# Tuning an antibody Fv against a Bacteroidota phosphoribosylpyrophosphate synthetase

The surface covered by this antibody Fv ran from a helix, across two loops, to the neighboring strands of its target, a phosphoribosylpyrophosphate synthetase from Bacteroidota. The sequence used may represent just one domain of that protein.

Target sequence: MKNYDTLSEAINDLISNGYTYDFNLHQDCIKCASISIEIHPEDFEVDEFYRFEGMSSTDDNSILYAISSKNGIKGLLVDAYGVYSENLNEKMIQKLKMKH

Starting Fv: VH: QVQLVQSGAEVKKPGASVKVSCKASGYISTDGESSWVRQAPGQGIEWMGWIIKGINADNYAQKVQGRVTMTTDRSTSTAYMDLRSLRSDDTAVYYCARDSPPPGLPPSLDSVMDVWGQGTTVTVSS VL: DVVMTQSPLSLPVTLGQPASISCRSSQSLLNNFGYTLLNWFQQRPGQSPRRLIYKASNRDSGVPDRFSGSGSGTDFTLKISRVEAEDVGFYYCMQSKEGRHTFGGGTKVEIK

Modelled complex:
């Protein structure tokens, strides 16, 4: 597990390590718009995650997830800290909360 | 040098099927990632669908949904587009293109529809 | 589906003069990594399309530097600084942010 000073630094490093797809968080799955797929909790694993405190002109706190799917899709999910937790179903909450 | 070579022109009657091939040569991924488009006479480009590496995301355009199947044969580096129940408004030039769309890749590695086949004219007439 | 709108539909130009083609998308083409997933294609008469520009502003290999792409969000422009006879044909924008790629309606460039 690495330490990163900024979200941008982490994203760039993880892309160079093969996490090249961008995911968006939904109530019961993650979605990859660029290939029009949904990946449900049973079909992905969180490989790494990192927390960043909002110290910039934006006040967002962020969690960055590096995710691998059963079908070999590797990508990144940026979740604004606390924004989506109230909308997630139980399986999504457990999958995303079970990492460090 | 990457090239995509398509099968020859076809003349079909309504209700028939056509299968267009697209053979890759050069340094192309053997995963068979390709997009298919068509262009009716005097018209613009219409995206038909694609096959994406490892996920079988057969994401077809609504106009051809249920009538089209896109497949690959890794052993021959060939992609296929099979369009069934042909209508006269399926008359078009059909193109395949290389398409490998991980959005996080740097610009120098971008291959979204960067190499195109020469086109296959399909004429559907009674 | 993301709707792509091009203008003008027809663009008569004088040799050696600049040309500009507009493309608008129904939603932002900016992805989570900061890339704008807009592409431009050229189709010369009787030929298959050729990619000119990708990720909004990057010229593809072998594309002359008189071609440039610009724009962000939902508004994009392809410019030809000095039109040459070989530039006659159709030009299309295309978004690749959504898996179901969508093309603009095309712009016919011709010499007056």
């Amino acid at each position: 597990m690495k330490n990163y000073d900024t979200l941008s630094e982490a994203i760039n490093d993880l892309i160079s390590n093969g996490y090249t797809y961008d995911f968006n968080l939904h109530q019961d799955c993650i979605k990859c718009a660029s290939i029009s797929i949904e990946i449900h909790p049973e079909d992905f694993e969180v490989d790494e995650f990192y927390r960043f405190e909002g110290m910039s002109s934006t006040d967002d706190n962020s969690i960055l997830y590096a995710i691998s799917s059963k079908n070999g899709i590797k990508g990144l999910l940026v979740d604004a800290y606390g924004v989506y937790s109230e909308n997630l179903n139980e399986k999504m909450i457990q999958k995303l909360k079970m990492k460090h | 040098q990457v090239q995509l070579v398509q099968s020859g022109a076809e003349v079909k009657k309504p209700g028939a099927s056509v299968k267009v091939s697209c053979k890759a040569s050069g340094y192309i991924s053997t995963d068979g990632e390709s997009s298919w488009v068509r262009q009716a006479p005097g018209q613009g480009i219409e995206w038909m669908g694609w096959i994406i590496k490892g996920i079988n995301a057969d994401n077809y355009a609504q106009k051809v949904q249920g009538r089209v199947t896109m497949t690959t044969d890794r052993s021959t580096s060939t992609a296929y587009m099979d369009l069934r129940s042909l209508r006269s408004d399926d008359t078009a030039v059909y193109y395949c293109a290389r398409d490998s769309p991980p959005p996080g890749l740097p610009p120098s590695l971008d291959s979204v529809m960067d190499v195109w086949g020469q086109g296959t004219t399909v004429t559907v007439s009674s | 589906d993301v709707v792509m709108t091009q203008s003008p539909l027809s663009l008569p130009v004088t040799l050696g003069q600049p040309a500009s083609i507009s493309c608008r998308s129904s939603q932002s083409l900016l992805n989570n990594f900061g890339y704008t997933l807009l592409n431009w294609f050229q189709q010369r008469p009787g030929q298959s399309p050729r990619r000119l520009i990708y990720k909004a502003s990057n010229r593809d290999s072998g594309v002359p530097d008189r071609f440039s792409g610009s724009g962000s969000g939902t508004d994009f422009t392809l410019k030809i600084s000095r039109v040459e006879a070989e530039d006659v044909g159709f030009y299309y924008c295309m978004q690749s942010k959504e898996g179901r790629h969508t093309f603009g309606g095309g712009t016919k460039v011709e010499i007056k």

All structures and binding changes described here were predicted by a computational model, not observed in experiments. Binder residues are marked heavy or light and are numbered sequentially along each chain, not by an antibody scheme. Each variant was built on, and compared with, the best design up to that point, called the working design.

## The edges of the two target loops

Given heavy N59D, predicted binding stayed about level. In CDR-H2, heavy N59 had hydrogen-bonded to target S36, and the aspartate kept that bond while also packing against the serine. Both side chains can accept a hydrogen bond from a hydroxyl, which probably made them interchangeable here. The substitution was not kept.

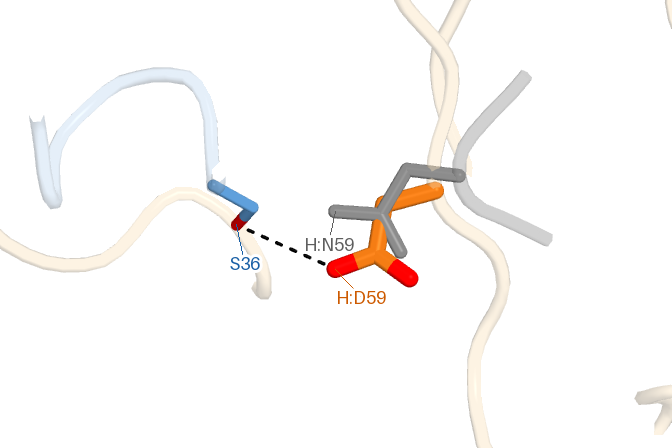
Heavy N59D beside target S36, with the old side chain in gray, the new one in orange and the target in blue. These views use one predicted model apiece and draw its polar contacts as dashes; a bond that most other predictions lack is treated as absent in the text.

The model suggested that light N31A hindered recognition of the target. This CDR-L1 position only grazed target D22, whether it held asparagine or alanine, so the contacts did not explain the loss. The amide may have helped to shape its own loop, and it stayed in the working design.

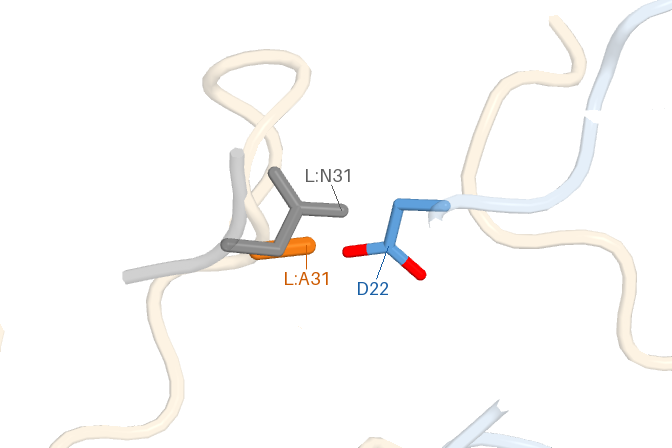
Light N31A beside target D22.

When heavy G104K/light E98D was applied, computed binding went down sharply. In CDR-H3, heavy G104 had made a main-chain hydrogen bond with the backbone of target T20. The lysine lay against target I15 instead, and neighboring heavy P103 lost its contact with target S34. In CDR-L3, light E98 had merely brushed target A33 and S34, whereas the aspartate hydrogen-bonded to target S36.

Glycine allows backbone angles that other residues resist, so a distorted CDR-H3 was a plausible cause, but neither substitution was tested alone. Both were discarded.

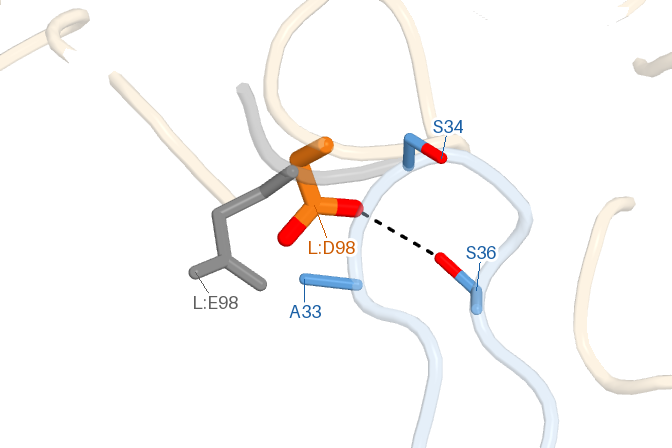
Light E98D with target A33, S34 and S36.

## CDR-H2 and CDR-L1

The interaction made by the heavy I55A variant roughly kept the predicted strength of the working design. The isoleucine, in CDR-H2, had rested against target I35 and I73, while the alanine only skimmed target N71. Those hydrophobic contacts apparently contributed little on balance, a reminder that a visible contact need not be an important one. The isoleucine was retained.

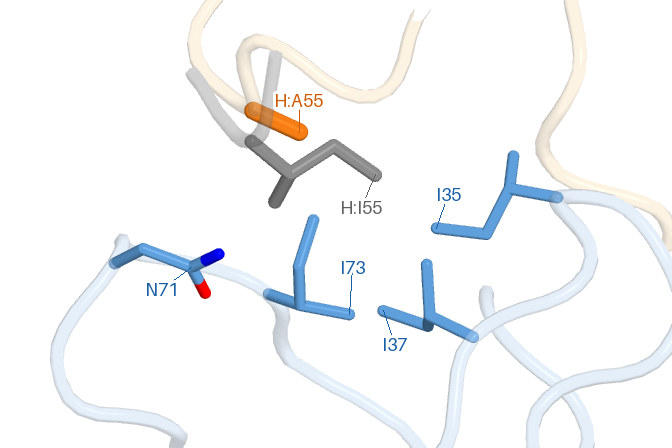
Heavy I55A with target I35, I37, N71 and I73.

The light N32R variant was predicted to be a much weaker binder than the working design. In CDR-L1, light N32 had packed against target D22 and hydrogen-bonded to target N24. Arginine preserved both interactions and added a salt bridge to target D22 and a hydrogen bond to the backbone of target V78.

These richer contacts did not account for the result. Possibly the cost of fitting and desolvating a long, charged side chain outweighed the new bonds. The substitution was dropped.

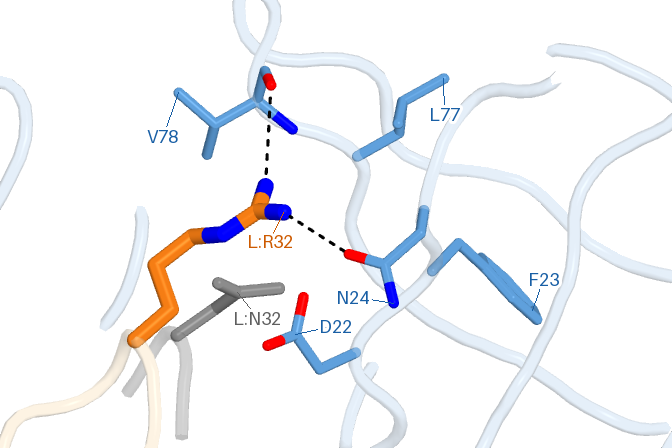
Light N32R with target D22, F23, N24, L77 and V78.

With heavy G54P, modelled binding remained essentially level. The CDR-H2 glycine had made only glancing contact with target N71, and the proline settled against target I73. The loop seemed to tolerate a rigid ring without profiting from the added nonpolar contact, and the working design was unchanged.

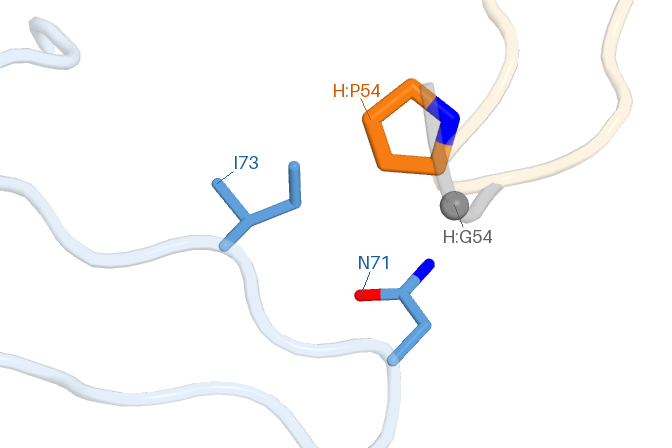
Heavy G54P with target N71 and I73.

Our model suggested that light F33L had little effect on recognition. The CDR-L1 phenylalanine had spread across target I11, I15, T20, Y21, D22 and L76, of which leucine still reached I11, D22 and L76. The pose also shifted. Heavy P106 met target G18, heavy P107 made a backbone hydrogen bond to target T20, and light N31 packed against target D22, while heavy P102 and P103 let go of target Y21 and S34, respectively.

The rearrangement may have compensated for the smaller side chain. Leucine was not carried forward.

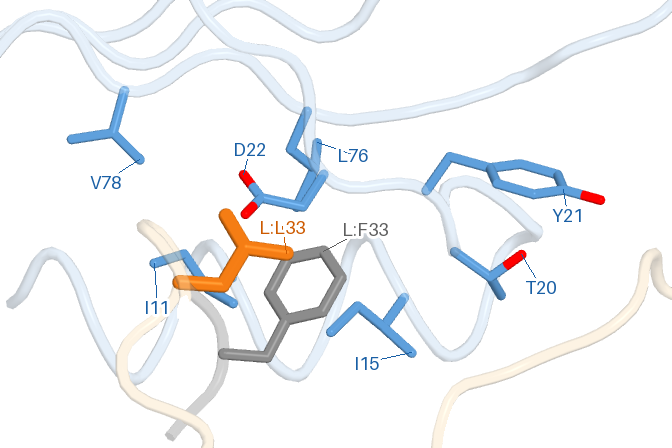
Light F33L among target I11, I15, T20, Y21, D22, L76 and V78.

Once light N31D/F33M was applied, predicted binding fell steeply. Where light N31 had lightly touched target D22, the aspartate placed one negative charge near another. The methionine at light 33 kept contact with target I15, T20, D22 and L76 but lost I11 and Y21. Charge repulsion was a likely contributor, although its share could not be separated from that of the altered packing. Neither substitution was kept.

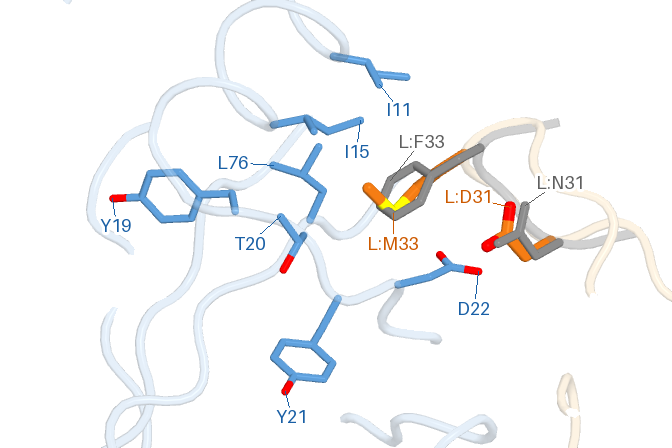
Light N31D/F33M with target residues including I11, I15, Y21, D22 and L76.

## Around target T20 and I35

The interaction made by the heavy A57L/P103N variant gained predicted strength over the working design. In CDR-H2, heavy A57 had scarcely reached target I35 and I37, and the longer leucine packed against both. In CDR-H3, heavy P103 had lain against target Y21 and S34. The asparagine gave up the tyrosine contact, kept the serine contact and formed a backbone-to-backbone hydrogen bond with target T20.

Leucine suits a patch of isoleucines, and replacing proline frees a backbone NH for hydrogen bonding, so either substitution or both could have helped. The pair entered the working design.

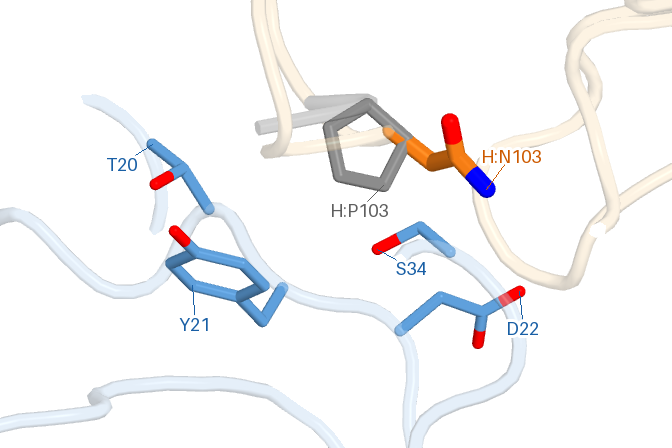
Heavy P103N with target T20, Y21, D22 and S34.

The heavy P101V/light N32E variant was computed to be a far weaker binder than this new working design. In CDR-H3, heavy P101 had touched target Y21 and made a backbone hydrogen bond to target S34. Valine kept the tyrosine contact and reached target I35, but lost the bond.

Light N32 had packed against target D22 and hydrogen-bonded to target D22, N24 and the backbone of F23. Glutamate retained only a backbone hydrogen bond to target D22 and brought a like charge close to it. Together with the arginine result, this suggested a site suited to a small, neutral amide, though the valine may also have cost something. Both substitutions were discarded.

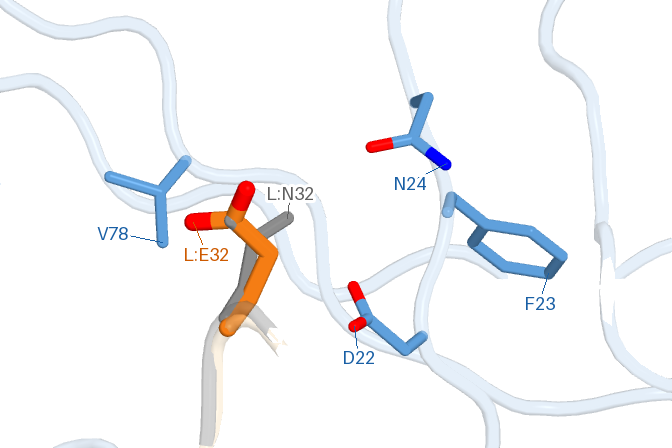
Light N32E with target D22, F23, N24 and V78.

Given heavy L105P, predicted binding dropped. The CDR-H3 leucine had leaned on target T20, whereas proline made no lasting contact with the target. Light N32 also lost its hydrogen bond to the backbone of target F23. Lost packing or a more constrained loop could have been responsible, and the leucine stayed.

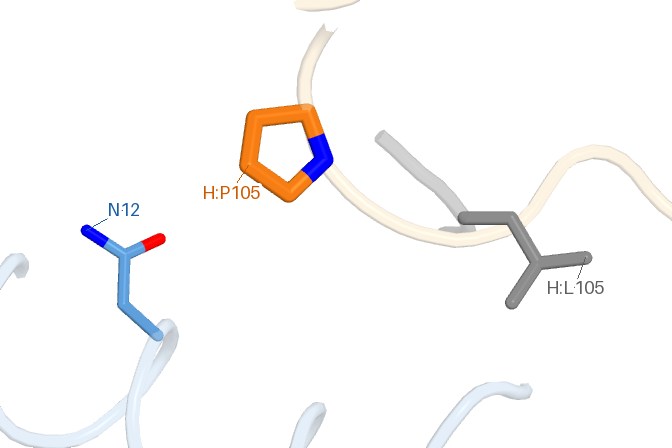
Heavy L105P with target N12, shown with the previous binder laid onto the new pose.

## CDR-L3 and the surroundings of target D22 and S34

The model indicated that light G99A enhanced recognition of the target. The CDR-L3 glycine had formed a main-chain hydrogen bond with the backbone of target A33. Alanine preserved it and added packing against target I35 and S36. Elsewhere, heavy P106 gained contact with target G18, and light N32 lost its bond to the backbone of target F23, which therefore seemed dispensable.

The added methyl group probably filled a small gap without disturbing the backbone pairing. Light G99A joined heavy A57L/P103N in the working design.

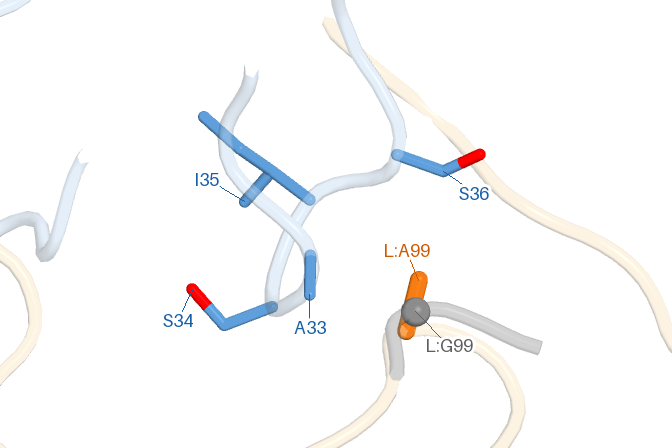
Light G99A with target A33, S34, I35 and S36.

When heavy P107E/light N31K was applied, modelled binding went down by a wide margin. In CDR-H3, heavy P107 had made a backbone hydrogen bond to target T20, and glutamate found no stable partner on the target. The lysine at light 31 kept the asparagine's packing against target D22 and added a salt bridge.

The effects spread. Heavy I52 and N59 gained contacts with target I35, as did heavy P101 with target Y21, but heavy P106 left target G18 and light F33 lost target I15 and Y21. Either substitution could have caused the decline, and a salt bridge to target D22 again failed to prevent one. Neither was kept.

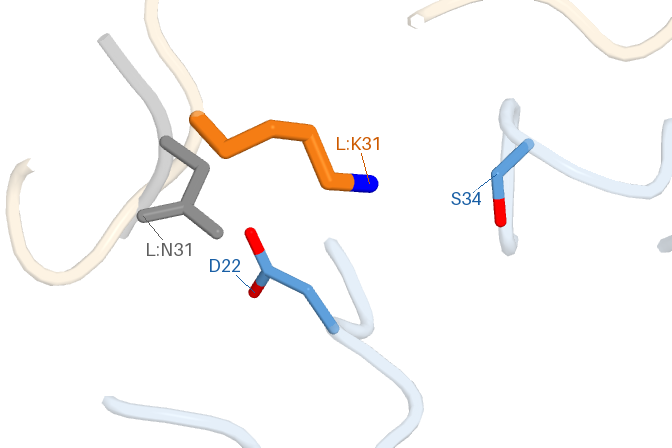
Light N31K with target D22 and S34.

The interaction made by the heavy W50M variant lost predicted strength against the working design. The CDR-H2 tryptophan had packed against target I35, while methionine only brushed target S34. A flexible chain probably could not replace the broad, rigid ring, either as a packing surface or as support for nearby loops. Tryptophan was retained.

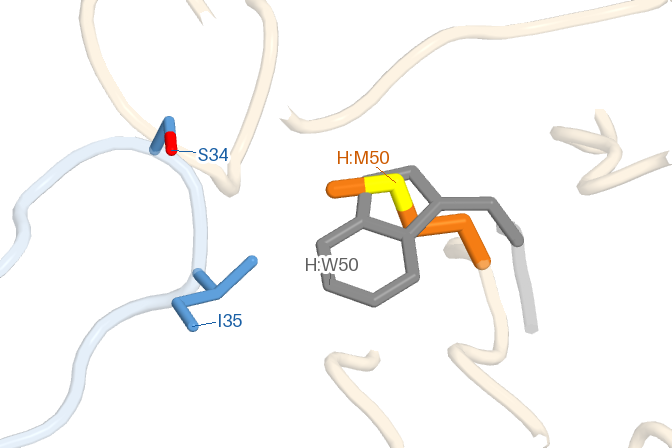
Heavy W50M with target S34 and I35.

## The light chain at the target helix

The light F33L/K97Y variant was about the same as the working design in predicted binding. Leucine at light 33 again held target I11, D22 and L76 while giving up I15, T20 and Y21. In CDR-L3, light K97 had paired its backbone with that of target S34, and tyrosine packed against target A33 instead.

Heavy I52 gained contact with target I35, and heavy P101 with target Y21 and S34. Meanwhile, heavy W50 came away from target I35, heavy P106 from target G18, and light Y35 lost a hydrogen bond to target N12. Gains and losses may have balanced, and the tryptophan's value perhaps extended beyond its direct contact. The pair was not adopted.

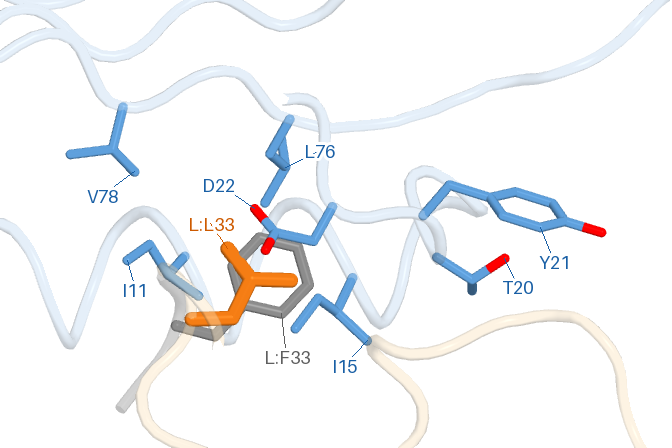
Light F33L with target I11, I15, T20, Y21, D22, L76 and V78.

Given light F33L/Y35F, computed binding stayed about level. The leucine once more covered only target I11, D22 and L76. Also in CDR-L1, light Y35 had hydrogen-bonded to target N12 and rested on target I15. Phenylalanine, lacking the hydroxyl, lost that bond but packed against target I11 and I15, and light N32 lost a hydrogen bond to target D22. Nonpolar contact with the helix may have offset these losses. The working design was left as it was.

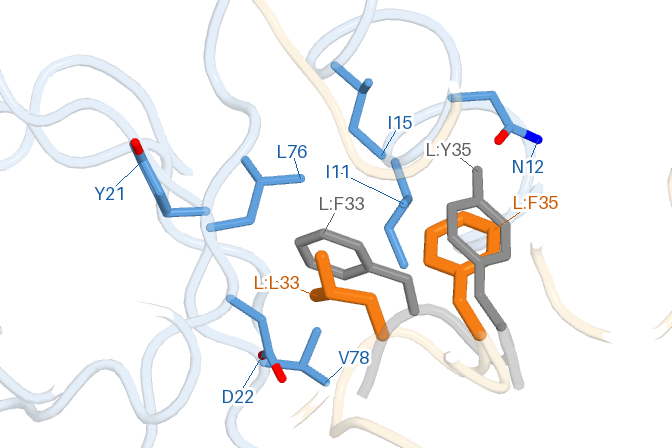
Light F33L/Y35F with target residues including I11, N12, I15, D22 and L76.

## The interface as a whole

The best design overall carried heavy A57L/P103N and light G99A. It was predicted to bind far better than the starting Fv, and its interface was modelled with confidence.

Final Fv: VH: QVQLVQSGAEVKKPGASVKVSCKASGYISTDGESSWVRQAPGQGIEWMGWIIKGINLDNYAQKVQGRVTMTTDRSTSTAYMDLRSLRSDDTAVYYCARDSPPNGLPPSLDSVMDVWGQGTTVTVSS VL: DVVMTQSPLSLPVTLGQPASISCRSSQSLLNNFGYTLLNWFQQRPGQSPRRLIYKASNRDSGVPDRFSGSGSGTDFTLKISRVEAEDVGFYYCMQSKEARHTFGGGTKVEIK

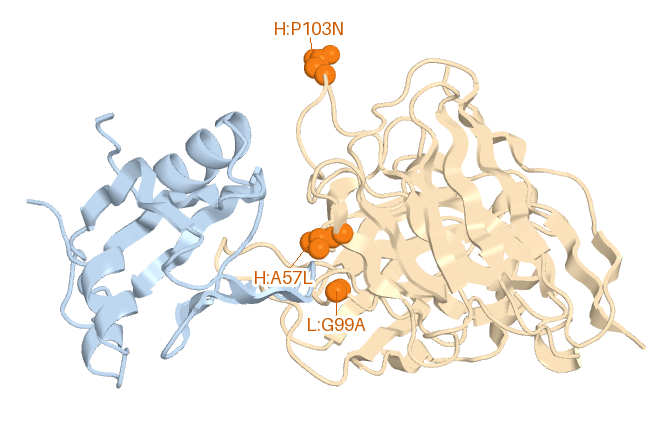
The whole final complex, with the target in pale blue, the binder in pale orange and the side chains that differ from the start as orange spheres.

The predictions favored nonpolar cover around target I35 and I37: a large aromatic at heavy 50, alanine at light 99 with its backbone bond to target A33 intact, and leucine at heavy 57, whose benefit was seen only together with asparagine at heavy 103. Near target I11, I15 and L76, they accepted phenylalanine or leucine at light 33 and, alongside that leucine, either tyrosine or phenylalanine at light 35. Heavy 54, 55 and 59 tolerated the substitutions tried.

Around target D22 and N24, the predictions favored neutral asparagines at light 31 and 32. Every variant that put a charge at either position fared much worse, even with a salt bridge, although only light N32R was tested alone. Along target G18 and T20, they favored keeping heavy G104, L105 and P107, with the evidence isolated only for the leucine. The changes to avoid, on these predictions, were adding charge beside target D22, trimming light N31 or heavy W50, and pulling CDR-H3 away from target T20.